Designing a minibinder against ComK

The target is competence protein ComK from Evansella.

Target sequence: MNEIILENYRINGQTLAILPVYHIDYQSVVMEGSKTIYVKAKPMKLIESACISGGADYNGRRRAVMCQLDIRRKVPIPVNREKDIYAFPTHSPKQYDCHWLFYSQIFCITPHPDNPNKSQITFINERRLELDIAPWLLVKQMYKTGYVKTKFGLELTDLHSSTKML

Starting binder sequence: QAVYPKPTPEEIEAIAKLIEDVKTEKNSLLAEILIEAAKMGLTKQQIALLILAVAEVMSEIPDSFSPEDKAELAAVMEEMRKENQ

Predicted structure:
């Protein structure tokens, strides 16, 4: 009875991950802080809505990353640079099993202790997520996202941390 | 060893700079990249994955990597695959 099902969900600074689910009543499971939230909307819809709330639609953000950094596949998305919200997909976003992970909330990725072909993600709040996805694939996506954030976030980060020149 | 934290901006920029130097015909070697990354405390597996991620972002692994460097990178990736078995 503790399961509350929302029509939509607003991605925020406490959002850890969005998992696709085939269920009669909901299509997304969201990890937010210590909570697990069930959402009727599909994961891609949640990402698209968050992008608009952050000041530009998903396709515009995706194209900016692709053009400026020449990334072509599984493109990490600066959902809201001002709030440090960067998300990356585990698969092509059009695939049914595409998960979305929120870069700034990740502490580390490790191979699963029971099956090294699976991954365990530890978030900064010590919550954990196990995925049937090879660790090297996830780590590569995480590293790509780090690169995107470094290049796209420099304008805001440099302004806050640097007192000289721009 | 098998722990992969987020890379720091310093680590990303260092690897990106070394890859860019290779692309501009500086004779940068994989060994030099490994040495600089090891000073930051990165493992071979972390360095290999970071190189591959940055190279993908830069559209290609530079052709100026020697066949030996490309083979060494491939060997590190295969070793990582076996360690996950």
């Amino acid at each position: 009875m503790n399961e509350i099902i929302l029509e939509n969900y607003r991605i925020n600074g406490q959002t850890l991950a969005i998992l696709p689910v085939y269920h009669i009543d909901y299509q997304s499971v969201v990890m937010e802080g210590s909570k697990t939230i069930y959402v009727k909307a599909k994961p891609m819809k949640l990402i698209e809505s968050a992008c608009i709330s952050g000041g530009a639609d998903y396709n515009g953000r995706r194209r900016a990353v692709m053009c400026q950094l020449d990334i072509r596949r599984k493109v990490p998305i600066p959902v809201n640079r001002e709030k440090d919200i960067y998300a990356f997909p585990t698969h092509s976003p059009k695939q049914y099993d595409c998960h979305w992970l929120f870069y700034s909330q990740i502490f580390c990725i490790t191979p699963h202790p029971d099956n090294p072909n699976k991954s365990q993600i530890t978030f900064i709040n010590e919550r954990r997520l196990e995925l049937d996805i090879a660790p090297w694939l996830l780590v590569k996506q995480m590293y790509k996202t780090g690169y995107v954030k470094t290049k796209f976030g420099l304008e805001l980060t440099d302004l806050h941390s640097s007192t000289k020149m721009l | 060893q098998a722990v992969y934290p987020k890379p720091t901006p310093e680590e990303i920029e260092a690897i990106a700079k070394l890859i860019e130097d290779v692309k501009t015909e500086k004779n940068s070697l994989l060994a030099e990249i490994l040495i600089e990354a090891a000073k930051m405390g990165l493992t071979k597996q972390q360095i290999a994955l970071l190189i591959l991620a940055v190279a993908e972002v830069m559209s290609e692994i530079p052709d100026s990597f020697s066949p030996e460097d490309k083979a060494e990178l491939a060997a590190v990736m295969e070793e990582m695959r076996k360690e996950n078995q």

Every structure and outcome here is computed, so each verdict rests on prediction rather than measurement.

1. Is Tyr4Trp + Pro5Lys + Lys6His + Val57Met predicted to bind more strongly than the starting design? Binder Tyr4 rests on target Ile109 and Val139, Lys6 on target Tyr103 and Met142, and Val57 on target Leu69, Ile71 and Tyr147, while Pro5 only grazes the surface. No, predicted binding is comparable. Trp4 spreads onto more of the target, including Tyr103 and Tyr143, but binder Pro7 loses its packing against Tyr143. Gains and losses may cancel, and the starting design remains the current lead.

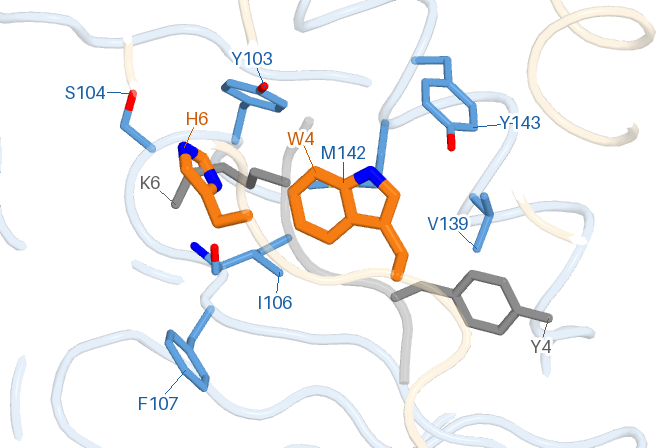
Tyr4Trp and Lys6His near target Tyr103, Phe107 and Val139, with old side chains gray, new ones orange and target residues blue. Dashes in these pictures mark polar contacts in a single prediction; the discussion ignores those that don't recur across predictions.

2. Which way does predicted binding move with Lys6Arg + Ile19Arg + Leu49Ile? In the binder's opening loop, Lys6 hydrogen-bonds to the backbone of target Ile106. Ile19 in helix 1 has no lasting contact, and Leu49 in helix 3 meets target Val139 and Tyr143. It moves downward. No reliable bound arrangement emerges, so contacts cannot tell us which replacement is responsible.

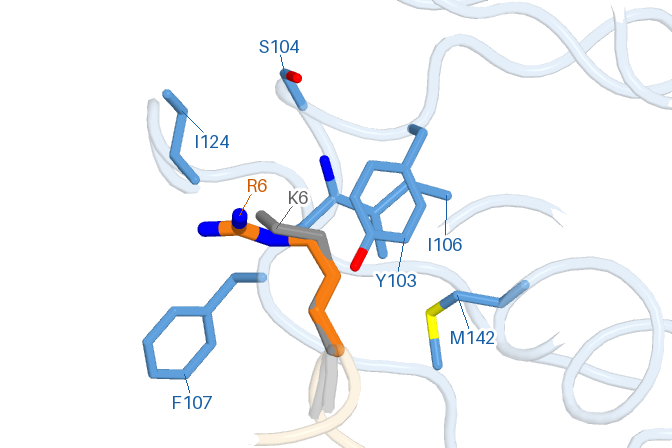
Lys6Arg near target Tyr103, Ile106 and Met142.

3. Does Glu20Asp, at a helix 1 position with no regular target partner, leave predicted affinity intact? No, it drops. Asp20 gains a hydrogen bond to target Tyr147 and a salt bridge to target Lys151, but binder Glu13 loses that same lysine and binder Ile12 leaves Tyr147. The new contacts may come at the expense of better ones.

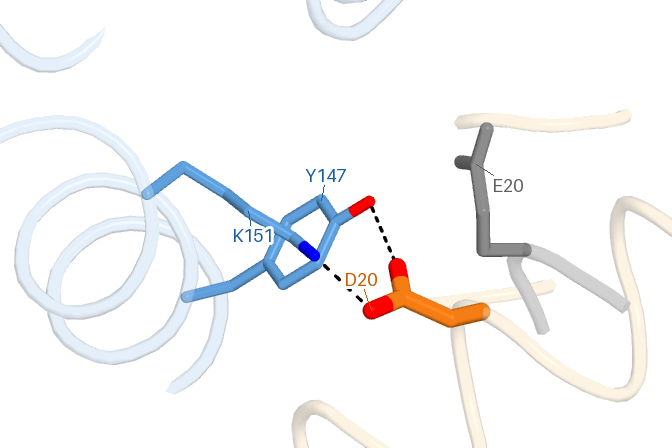
Glu20Asp near target Tyr147 and Lys151, with the old binder laid onto the new pose.

4. Can you tell whether Lys6Arg + Leu49Ile + Leu50Met + Ser59Gly improves affinity? Binder Lys6 lies against target Tyr103, both leucines touch target Tyr143, and Ser59 hydrogen-bonds to target Asp70. Yes, predicted affinity improves, and this becomes the current lead. Arg6 adds hydrogen bonds to the target backbone at Ser104 and Phe107, while Ile49 extends its packing to target Trp136 and Lys140. Either could help, though neither is tested alone. Both appeared in variant 2, which casts suspicion on Ile19Arg there.

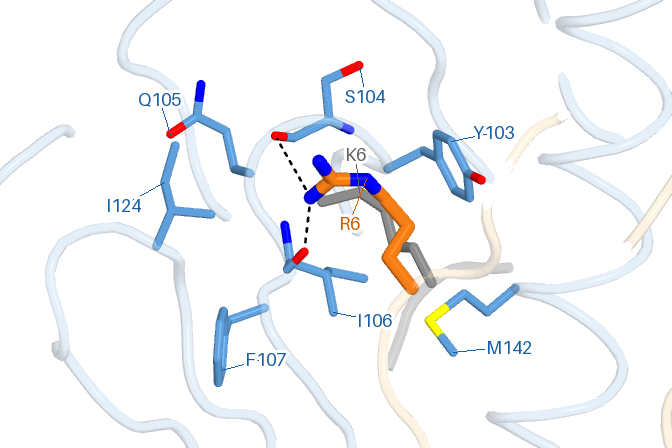
Lys6Arg near target Tyr103, Ser104, Ile106 and Phe107.

5. Is it true that Tyr4Leu + Glu56Trp + Gly59Tyr + Met80Ala would leave binding unaffected? Binder Tyr4 sits against target Ile109, Glu56 pairs with target Lys140 and Lys144, and Gly59 and Met80 make only glancing contact. No, predicted binding falls sharply, and the binder cannot be placed with confidence. Losing an aromatic ring and the acid facing the lysines is a plausible cause.

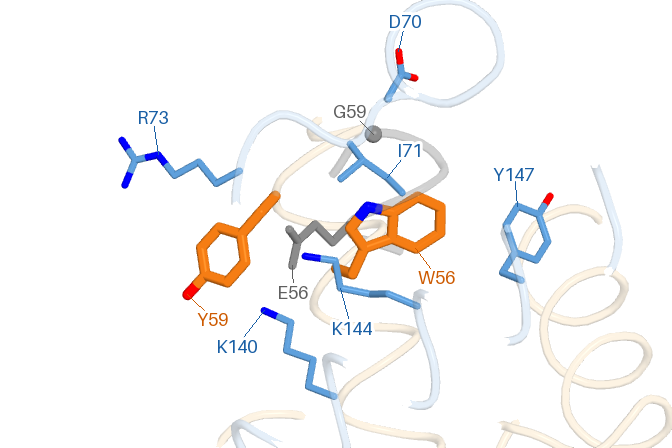
Glu56Trp and Gly59Tyr laid onto the earlier pose, near target Asp70, Lys140 and Lys144.

6. Should we expect stronger binding from Pro7Gly + Leu52Arg + Met58Tyr + Met77Ile? Binder Pro7 nestles among target Tyr103, Met142 and Tyr143, Met77 in helix 4 meets target Trp136, and Leu52 and Met58 skim the surface. No, binding is predicted to be much weaker, with no trustworthy pose. Glycine may loosen the loop, and Arg52 may repel target Lys140, but these effects cannot be separated.

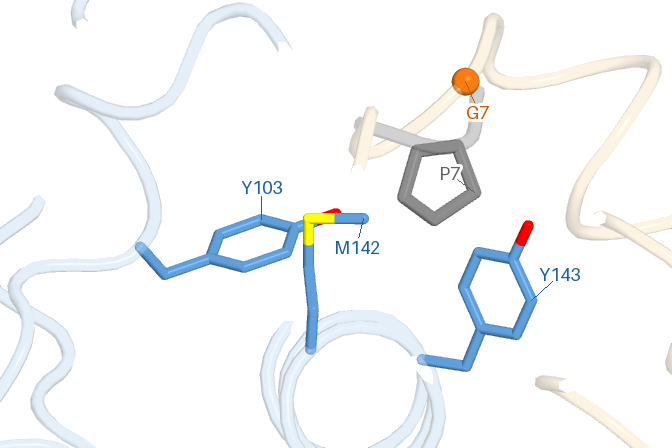
Pro7Gly laid onto the earlier pose, near target Tyr103, Met142 and Tyr143.

7. In which direction does Pro7Val alone, replacing that same nestled proline, send predicted binding? Steeply downward. Val7 keeps a backbone hydrogen bond to target Tyr103 and still touches target Tyr143, but its packing against Tyr103 and Met142 is gone. Valine is also small and nonpolar, so proline's ring probably supplies a particular shape and stiffness.

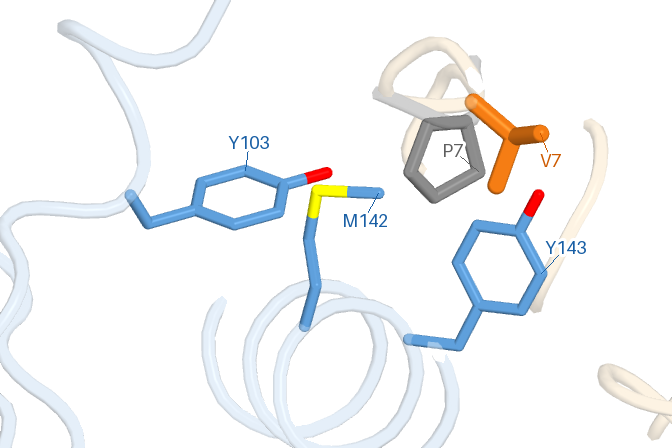
Pro7Val near target Tyr103, Met142 and Tyr143.

8. Does Val3Glu + Tyr4Phe + Pro5Asp + Glu56Leu leave affinity as it was? Binder residues 3 to 5 run along the target strand from Phe107 to Thr110, and Glu56 bridges target Lys140 and Lys144. No, predicted affinity drops greatly, and the placement is uncertain. The new acids may suit the strand poorly, and leucine cannot form salt bridges.

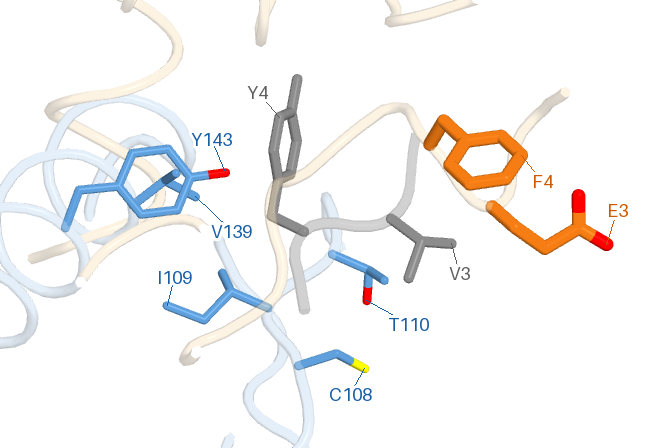
Tyr4Phe and Val3Glu laid onto the earlier pose, near target Cys108, Ile109 and Thr110.

9. Would you say that Ala53Phe improves affinity? This helix 3 alanine faces target Lys140, Tyr143 and Lys144. Yes, computed affinity improves, and the variant becomes the current lead. Phe53 reaches target Ile71 and Tyr147 while staying against both lysines, so the ring likely fills space that a methyl group left open. Elsewhere, binder Ile19 now meets target Tyr147, and binder Lys23 forms a salt bridge with target Asp70.

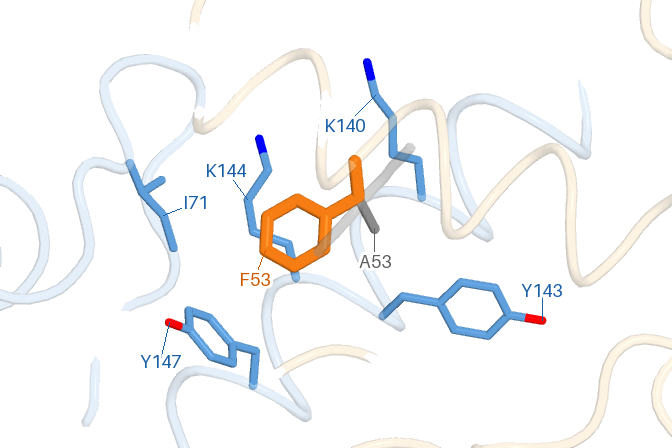
Ala53Phe among target Ile71, Lys140, Lys144 and Tyr147.

10. Would Pro7Asn + Ile49Thr + Glu56Ser + Asn84Ala leave binding unchanged? Binder Pro7 and Ile49 both touch target Tyr143, Glu56 holds its salt bridges, and Asn84 rests on target Pro116. No, modelled binding falls a long way, and no dependable pose is found. Making nonpolar contacts polar while removing a paired charge could explain it, though no single replacement can be blamed.

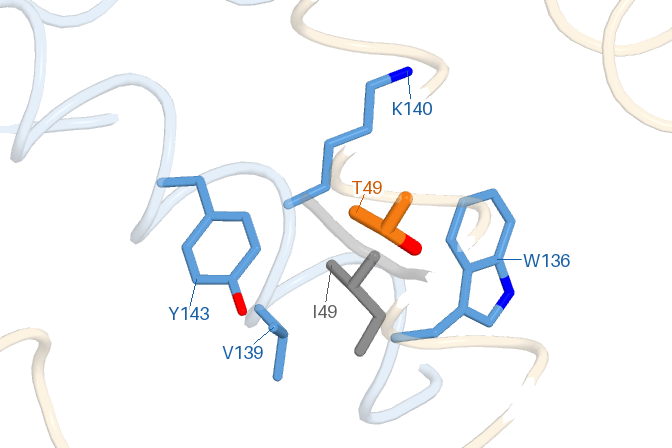
Ile49Thr near target Trp136, Val139, Lys140 and Tyr143.

11. Is Ile19Arg alone predicted to bind more strongly, now that the isoleucine lies against target Tyr147? No, it is predicted to bind far more weakly. Arg19 keeps that packing and hydrogen-bonds to Tyr147 and the backbone of target Leu69, yet binder Arg6 loses its bonds to target Ser104 and Phe107. Accommodating a long, charged side chain may shift the binder at the opening loop's expense.

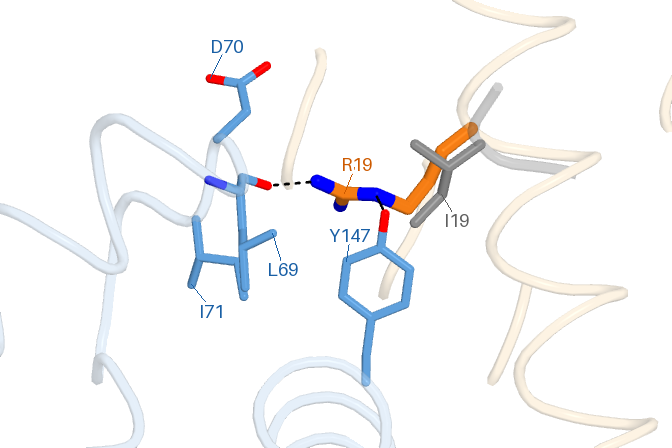
Ile19Arg near target Leu69, Asp70, Ile71 and Tyr147.

12. Where does Tyr4Met take predicted binding? The binder's tyrosine pairs its backbone with target Ile109 and leans on both that residue and target Val139. Sharply downward. Met4 retains the backbone bond and the Val139 contact but loses the packing against Ile109. A broad aromatic ring probably fits better, consistent with tryptophan being tolerated amid the other changes of variant 1.

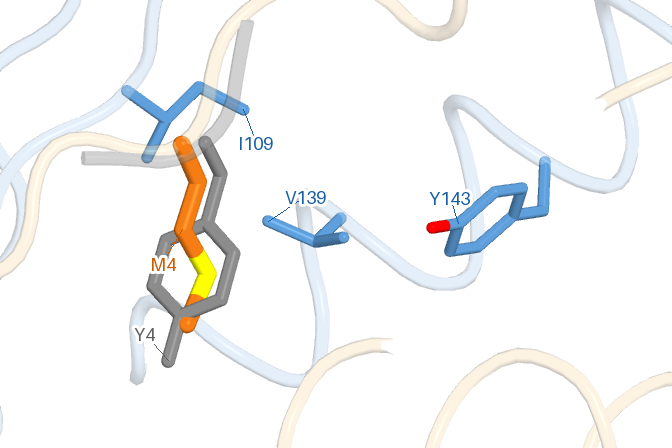
Tyr4Met near target Ile109, Val139 and Tyr143.

13. Does affinity stay the same with Leu29Gly + Leu52Ile + Met58Val? Binder Leu29 sits in a loop without a lasting target contact, while in helix 3 Leu52 meets target Trp136 and Met58 brushes target Arg72. No, predicted affinity actually increases, making this the current lead. Ile52 only grazes target Trp136 and Lys140, and Gly29 and Val58 have no regular partners, so the contacts do not explain the gain.

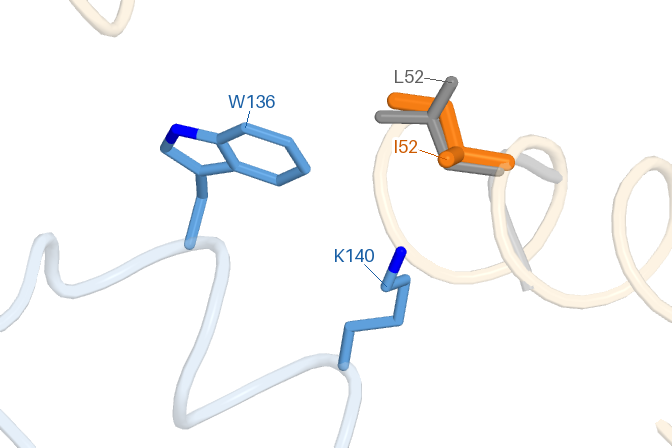
Leu52Ile near target Trp136 and Lys140.

14. Can you say whether Ile19Arg improves affinity in this new background, where the isoleucine still touches target Tyr147? No, predicted affinity again drops steeply. Arg19 hydrogen-bonds to Tyr147 and the target backbone at Leu69 and Asp70, but binder Arg6 again loses its bonds to target Ser104 and Phe107. The repetition supports the idea that a local gain disturbs a more valuable contact elsewhere.

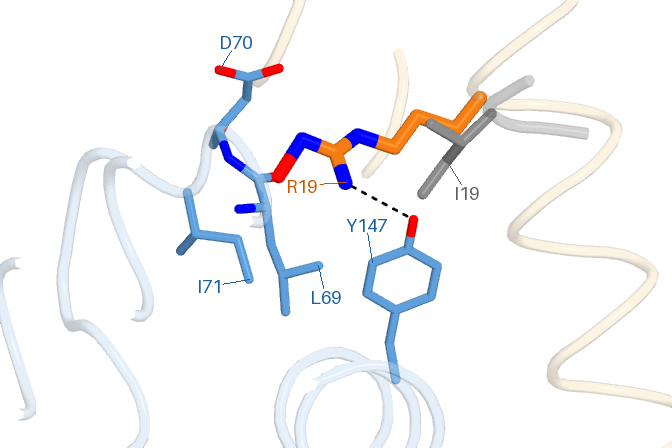
Ile19Arg beside target Leu69, Asp70 and Tyr147.

15. Is it true that Ser28Val, at a binder loop position with no consistent target contact, would leave binding unaffected? Yes, predicted binding is essentially unchanged, presumably because valine finds no partner either. The current lead stays.

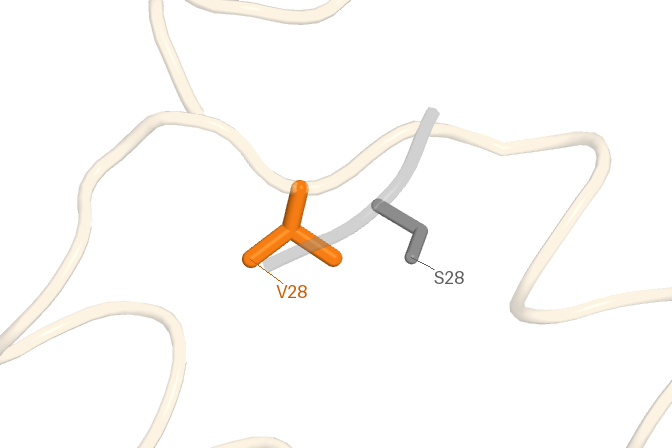
Ser28Val, with no target residue close enough to be drawn.

The best design is variant 13, predicted to bind far better than the start, with a confidently modelled interface. It carries Lys6Arg + Leu29Gly + Leu49Ile + Leu50Met + Leu52Ile + Ala53Phe + Met58Val + Ser59Gly.

Final binder sequence: QAVYPRPTPEEIEAIAKLIEDVKTEKNSGLAEILIEAAKMGLTKQQIAIMIIFVAEVVGEIPDSFSPEDKAELAAVMEEMRKENQ

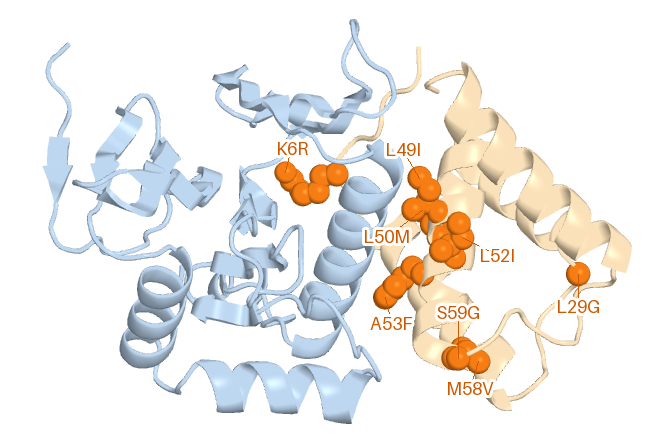
The final complex, with the target pale blue, the binder pale orange and side chains that differ from the start as orange spheres.

So what does ComK want from a binder? The predictions favor an opening loop held along the target strand, with an aromatic residue at position 4 against target Ile109 and Val139, Arg6 bonded to the target backbone, and proline at position 7. Along the target helix from Trp136 to Tyr147, they favor nonpolar binder side chains: Ile19, Ile49, Met50 and especially Phe53, the only improvement isolated on its own. Binder Lys23 and Glu56 supply complementary charges for target Asp70 and for target Lys140 and Lys144, respectively, although Lys23 is untested and Glu56 is replaced only in combinations, all of which fare far worse.

The predictions argue against giving up the rings at binder positions 4 and 7, placing arginine at 19 or shortening Glu20. They also counsel against judging a replacement by its own new hydrogen bonds before checking what the rest of the interface loses.